Editing a minibinder against a probable GTP pyrophosphokinase

The site posed a problem of mixed chemistry. Its helices presented nonpolar side chains beside small glycines and alanines, with charged groups and exposed backbone close by. A binder had to cover the greasy surface without stranding polar groups away from water. The target was a probable GTP pyrophosphokinase from Rhodobacterales, and the binder was a helical miniprotein of 78 residues.

Target sequence: MGQIGKAFELALAAHAGQSDRAGAPYIGHVARVAASIPDGPDAETAQVVALLHDVVEDTDVTLETIEREFGPGIAATVDALTHREDEPPEDYHARIKADPLAITVKCADLEDNSDPARLAVLPDVTRKRLEQKYAATRAALEE

Starting binder: SKEEYSRRMRVIYDILEQAEKDEDEEVLIELSVALAAKHGIDPETAREIFKELIKKEPKFKKFLFKVLKEVIEEMMKQ

Predicted complex (target, then binder):
């Protein structure tokens, strides 16, 4: 049985009622990231990870659930994409860079977060802070 | 009943297969909305999301068809 349908259903349920920083439903962000994954031999697995990439960070879903439902490989990549409390940005970026699949998903995530139309609706201070953050993250991943 | 549920899922699967063959965006969107609504997403909000995804990029249709096929196939096994 394919894992994309299962991942999409889990993401729908987990992010139900959540909004992004611009006030739009969070599932829209998740769907755009998954659908934007480049074609390639790992695209399907990357799409599964993209659908799940914020469920551990932003919902009650645990890595244990991800491992049980999708296997240890997908769970490890979701873990790499999950920022830990008090983790320095350099350590977080290093975990992502150690996993090529995590890099693929994170790049798609950054592209969606960096959409000028979505950033334009934010207060200037918040928008500028996020733009600087995303530029720094993009630079770190390109090293 | 289980028999009625399984029969309904088979009908929906057949509709989905025909919609994929015909590239019928309306059926695709409404089945995707039904899936989202099952999981608590407001149907009008879900409709807007899926319409925008399909409008902007043709590969989003392929993605949604794949999602729906997998979900309905699993439902038919129950």
């Amino acid at each position: 049985m394919g894992q994309i349908g299962k991942a999409f259903e889990l993401a729908l349920a987990a992010h139900a009622g959540q909004s992004d920083r611009a006030g739009a439903p969070y599932i829209g962000h998740v769907a755009r990231v998954a659908a934007s994954i480049p074609d390639g031999p790992d695209a399907e697995t990357a799409q599964v990870v993209a659908l799940l990439h914020d469920v551990v960070e932003d919902t009650d879903v645990t890595l244990e659930t991800i491992e049980r439902e999708f296997g240890p490989g997908i769970a490890a990549t979701v873990d790499a994409l999950t920022h830990r409390e008090d983790e320095p940005p350099e350590d977080y970026h290093a975990r992502i860079k150690a996993d090529p699949l995590a890099i693929t998903v994170k790049c798609a995530d950054l592209e969606d977060n960096s959409d000028p139309a979505r950033l334009a609706v934010l207060p200037d201070v918040t928008r500028k802070r996020l733009e600087q953050k995303y530029a720094a993250t993009r630079a770190a991943l390109e090293e | 009943s289980k028999e009625e549920y399984s029969r309904r899922m088979r009908v929906i699967y057949d509709i989905l297969e025909q919609a994929e063959k015909d590239e019928d965006e309306e059926v695709l969107i409404e089945l995707s909305v039904a899936l989202a609504a099952k999981h608590g997403i407001d149907p009008e909000t879900a409709r807007e999301i899926f319409k925008e995804l399909i409008k902007k990029e043709p590969k989003f249709k392929k993605f949604l068809f794949k999602v729906l096929k997998e979900v309905i196939e699993e439902m038919m096994k129950q």

All structures and binding effects here were computed, and would need testing by experiment.

In the starting model, binder helix 2 lay against target F8, E9, L12 and A13, helix 3 reached target F8, P25 and R32, and helix 4 covered the target's N-terminal end and a patch around target I4. Each step edited the parent, meaning the best design so far. Residues below belong to the binder unless marked as the target's.

Step 1 was L53Y+F63Y. L53 in helix 3 had rested against target R32, and F63 in helix 4 against target I4, F8, A34, Q47 and L51. On this prediction, the pair would make binding far weaker, and the parent was retained. The variant could not be placed reliably on the target, leaving no new contacts to read. An added hydroxyl in the largely nonpolar surroundings of position 63 was a plausible cause, but this step could not separate the edits.

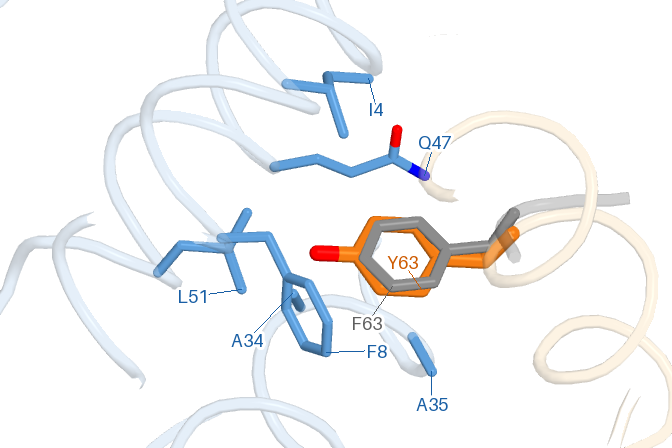
F63Y beside target I4, F8, A34, A35, Q47 and L51, with the old side chain gray, the new one orange and target residues blue. Dashes in these pictures mark polar contacts in a single prediction; a bond that most other predictions lack is treated as absent in the text.

Step 2 was K66E in helix 4, where the lysine had touched target I4 and formed a salt bridge with target E44. Applied to the parent, the edit disfavored predicted binding and was dropped. E66 kept neither interaction and sat near target E44, so an attraction had probably become a repulsion.

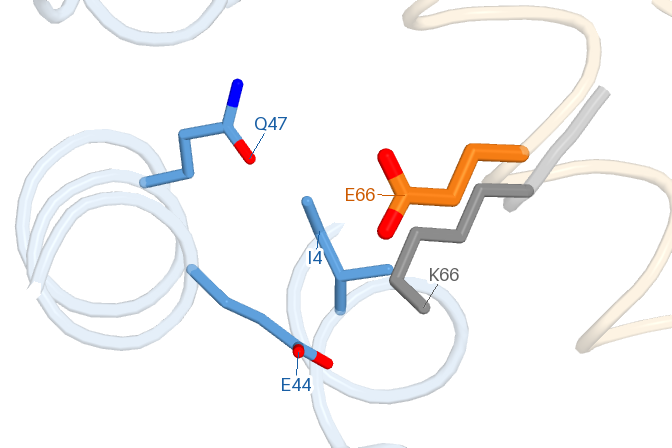
K66E with target I4, E44 and Q47.

Step 3 was E73K, at a helix 4 position with no lasting target contact. The computed verdict was an equivalent binder, and the parent stayed. K73 found no partner either. A few contacts shifted elsewhere, but the charge reversal apparently lay too far from the target to matter.

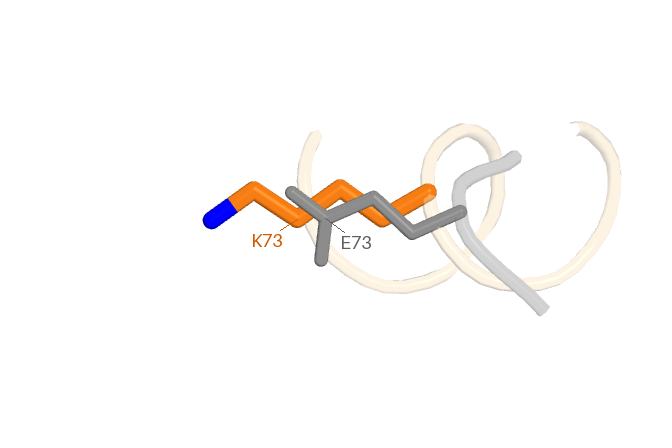
E73K, with no target residue near enough to draw.

Step 4 was I49L+F63H. I49 in helix 3 had leaned on target P25, while F63 had occupied the patch around target I4, F8 and L51. The pair was predicted to weaken binding and was not kept. L49 only grazed target I27 and G28, and H63 made faint contact with target I4, A34, Q47 and L51. The smaller, more polar ring probably covered this patch poorly, although either edit could have contributed.

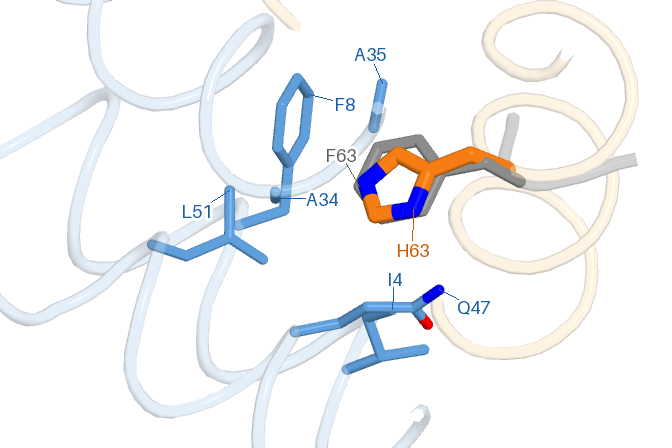
F63H among target I4, F8, A34, A35, Q47 and L51.

Step 5 was H39L+K66E. H39 in helix 2 had hydrogen-bonded to target E9 and touched target L12 and A13, and K66 had met target I4 and E44. In the model, the combination strongly disfavored binding, so it was discarded. No dependable arrangement of the complex emerged. K66E alone had done less harm, which suggested an added cost from leucine's inability to hydrogen-bond to target E9.

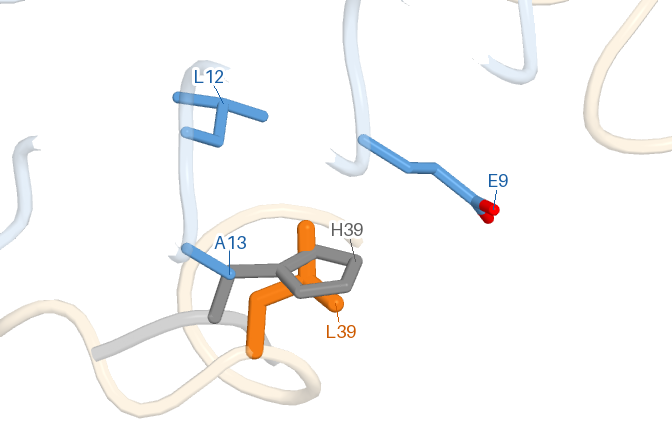
H39L with target E9, L12 and A13.

Step 6 was Q18E in helix 1, where the glutamine had made no persistent contact with the target. The predicted verdict was a comparable binder, and the parent was unchanged. E18 also stayed clear of the target, presumably leaving its new charge with little to act on.

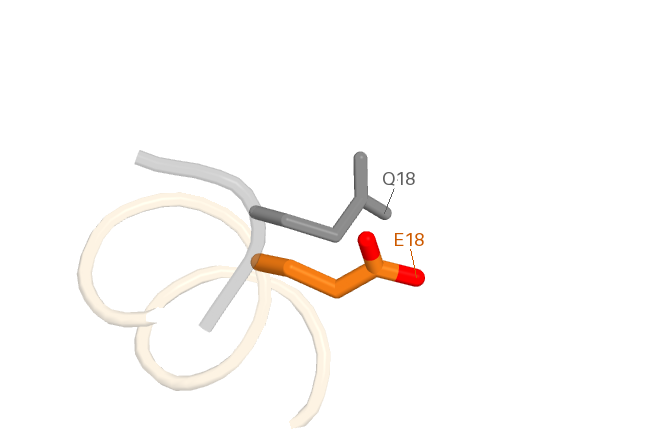
Q18E, with no target residue within drawing range.

Step 7 was F50L in helix 3, replacing a ring that had lain against target F8. By the calculation, the edit would make binding weaker, so F50 stayed. L50 held no steady contact with the target. Leucine preserved the nonpolar character but probably lacked the reach and broad face needed to meet the target's ring.

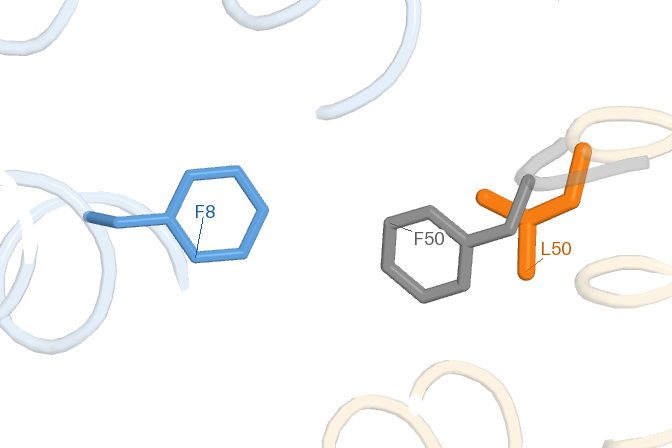
F50L beside target F8.

Step 8 was V71A in helix 4, where valine had sat against target G5 and E9. The edit disfavored modelled binding and was set aside. A71 merely brushed target E9, while F63 lost touch with target F8 and E74 with target M1. Glycine offers no side chain, so the binder probably had to supply the bulk to close the gap over target G5.

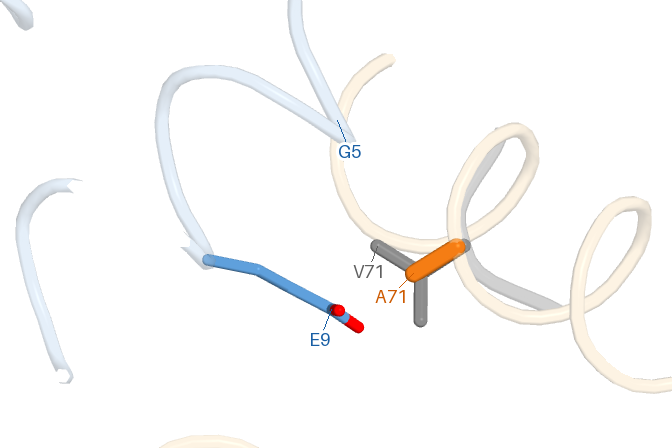
V71A with target G5 and E9.

Step 9 was E57R, in the loop between helices 3 and 4, where the glutamate had no regular target partner. The computed verdict was an improved binder, which became the parent. R57 had no regular partner either, so its own contacts did not explain the gain. Nearby, L53 picked up target A31, F60 picked up target S36, and K56 drew close to the like-charged target R32. The edit may have acted through local positioning or overall charge.

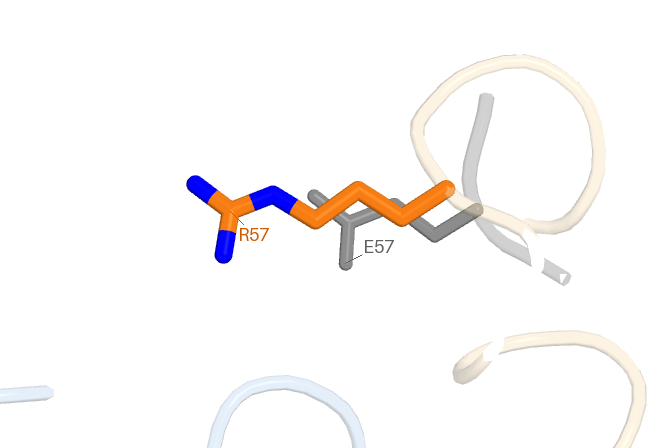
E57R, with no target residue close enough to show.

Step 10 was K56Q in helix 3. In the new parent, K56 had lain alongside target R32 and formed a salt bridge with target D115. On this prediction, binding would be weaker, and the lysine was retained. Q56 engaged neither residue, and the recently gained contacts with target A31 and S36 disappeared. The salt bridge and side-chain contact seemed to have outweighed any repulsion from target R32.

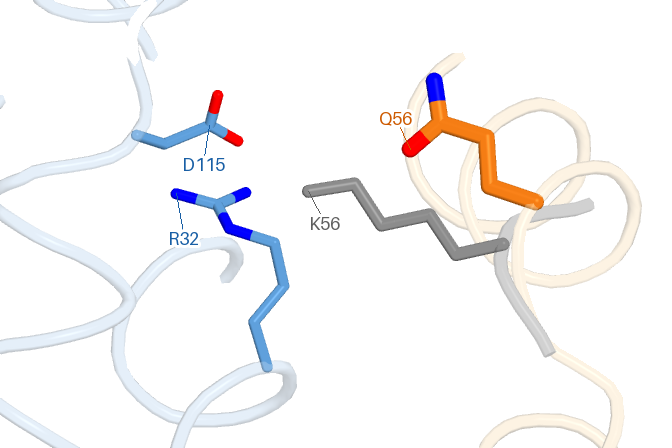
K56Q with target R32 and D115.

Step 11 was I41Y, in the loop between helices 2 and 3, where isoleucine had touched target I27. Applied to the parent, the edit favored predicted binding and was carried forward. Y41 kept that contact, spread onto target L12 and A16, and hydrogen-bonded to their backbone. Tyrosine probably suited the spot because its ring covered nonpolar surface while its hydroxyl reached exposed main chain.

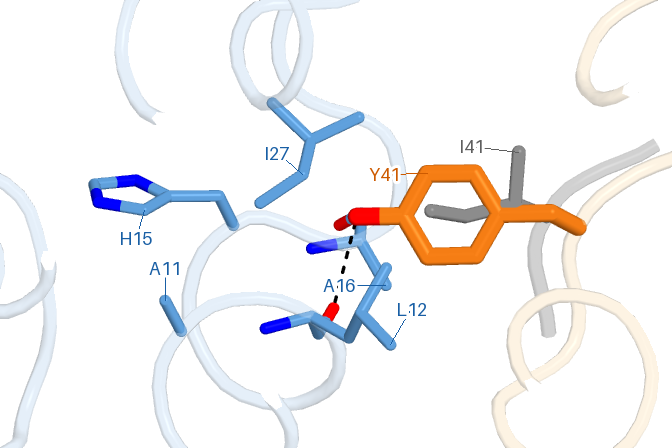
I41Y with target A11, L12, H15, A16 and I27.

Step 12 was Y41H+K59R. Y41 had contacted target L12, A16 and I27, and K59 in helix 4 had hydrogen-bonded to the backbone of target I37. The modelled verdict was an equivalent binder, so neither edit was adopted. H41 touched the same residues and kept the backbone bond to target L12, but lost the one to target A16. R59 preserved the lysine's bond and added a salt bridge to target D39. A loss and a gain may have cancelled, or both edits may have mattered little.

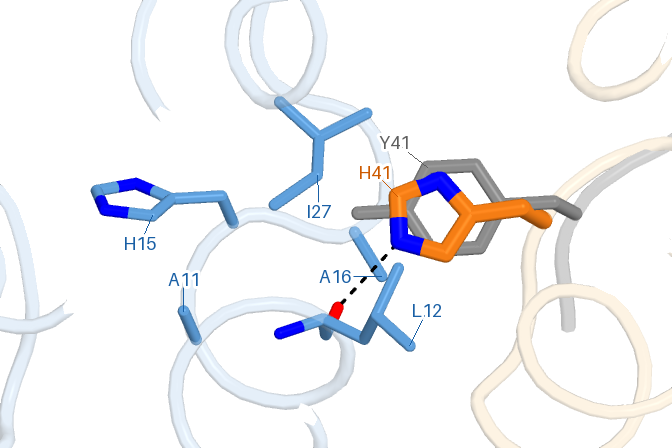
Y41H with target A11, L12, H15, A16 and I27.

Step 13 was K59D, at the lysine bonded to the backbone of target I37. Binding was predicted to be about the same, and the parent stood. D59 made no sustained contact, while F63 traded target Q47 for target F8. Together with the arginine variant, this suggested that the hydrogen bond at position 59 contributed little, perhaps because water could replace it.

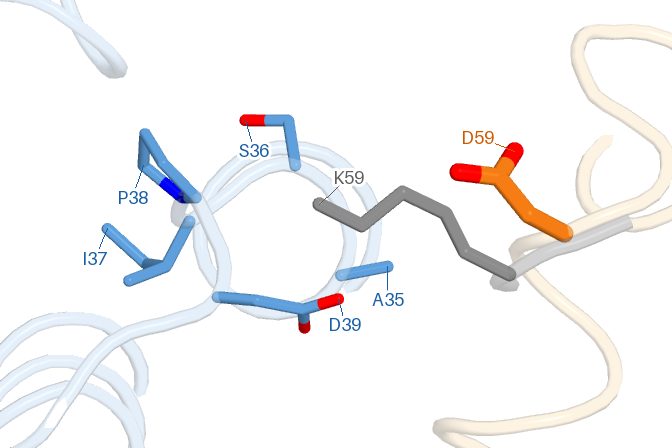
K59D near target A35, S36, I37, P38 and D39.

Step 14 was E70N+E74R, both in helix 4. E70 had touched target G2 and I4 and hydrogen-bonded to the backbone of target Q3, I4 and G5, whereas E74 had no stable contact in this parent. The pair favored computed binding, and the variant became the parent. N70 lay against target G2, I4 and G5 and bonded to their backbone. R74 bonded to the backbone of target G2 and rested on target M1 and K6, despite sharing the latter's charge. K77 reached target M1, V67 gained target I4, and K66 exchanged its salt bridge to target E44 for a hydrogen bond to target Q47. An amide that both donates and accepts hydrogen bonds, accompanied by a long donor side chain, plausibly suited the target's N-terminal backbone. Neither edit was tested alone.

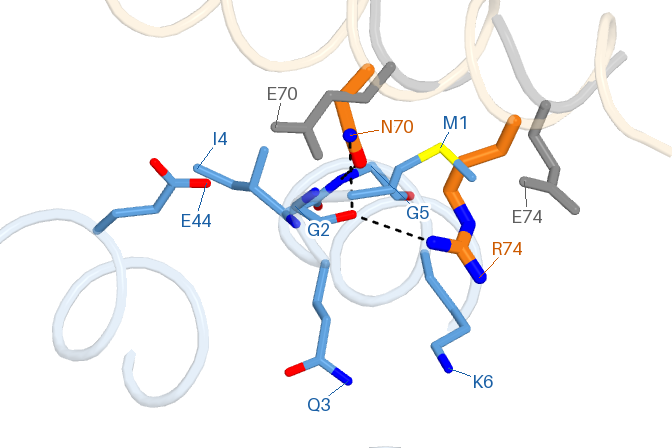
E70N+E74R with target M1, G2, Q3, I4, G5, K6 and E44.

Step 15 was L53Y alone, replacing the leucine against target A31 and R32. The predicted verdict was an equivalent binder, and L53 remained. Y53 touched target G28 and R32 and hydrogen-bonded to the latter. However, F50 lost target F8 and K56 lost its bridge to target D115, possibly offsetting the gains. This tolerance pointed toward F63Y as the main liability in step 1, though the parent had since changed.

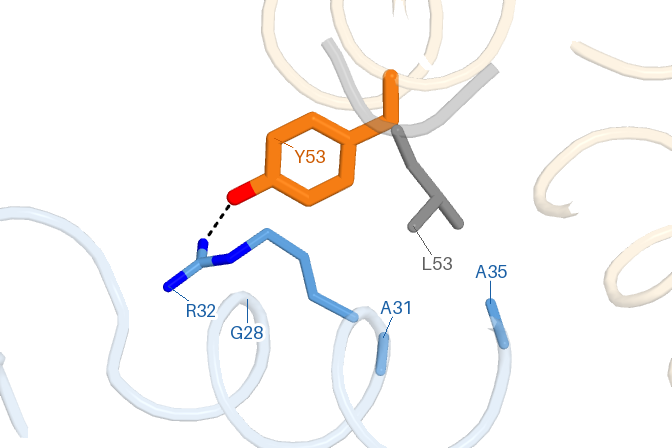
L53Y with target G28, A31, R32 and A35.

Step 16 was V67Y in helix 4, where valine had nestled against target I4 and F8. On this prediction, the edit would make binding far weaker, and it was rejected. Y67 met target G5 and F8 but left target I4. Contacts also rearranged along the helix, with F60 losing target S36, F63 losing target A35 and K66 losing its bond to target Q47, though K59 and F60 found new partners. The large ring probably did not fit the valine's space and disturbed the seating of helix 4.

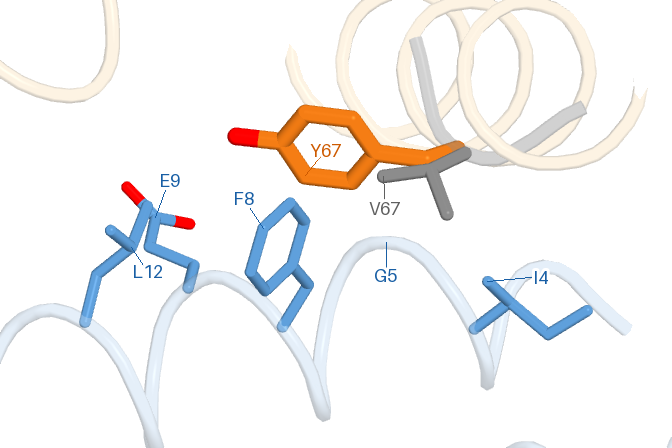
V67Y with target I4, G5, F8, E9 and L12.

The best design was the parent from step 14, carrying I41Y+E57R+E70N+E74R. It was predicted to bind far better than the starting design, with a confidently modelled interface.

Final binder: SKEEYSRRMRVIYDILEQAEKDEDEEVLIELSVALAAKHGYDPETAREIFKELIKKRPKFKKFLFKVLKNVIERMMKQ

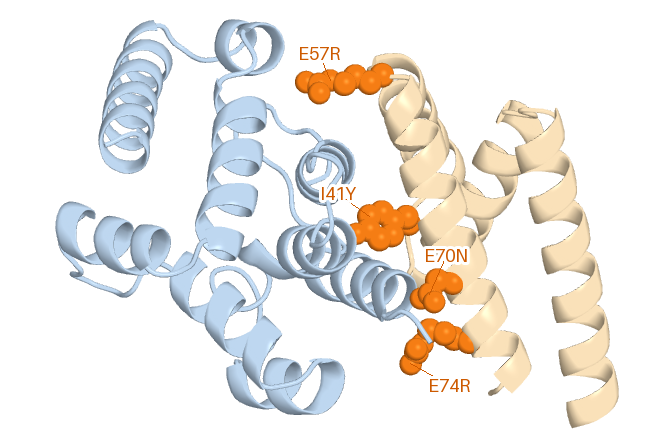
The final complex, with the target pale blue, the binder pale orange and side chains that differ from the start as orange spheres.

Taken together, the predictions favored a closely fitted nonpolar center over target I4, G5 and F8, with phenylalanine at binder positions 50 and 63 and valine at 67 and 71. Around it they favored side chains able to hydrogen-bond to exposed target backbone: tyrosine at 41 for target L12 and A16, and the N70 and R74 pair for the target's N-terminal end. They also supported lysine at 56 facing target D115, lysine at 66 near target E44 and Q47, and probably histidine at 39 for target E9. Arginine at 57 helped without an evident contact, while L35 and K38 sat in the interface untested. Positions 18, 53, 59 and 73 tolerated the single edits tried. The changes to avoid, on these predictions, were a smaller side chain at 50 or 71, a bulky ring at 67, an acid at 66, loss of the lysine at 56 and, judging from paired edits, a more polar ring at 63.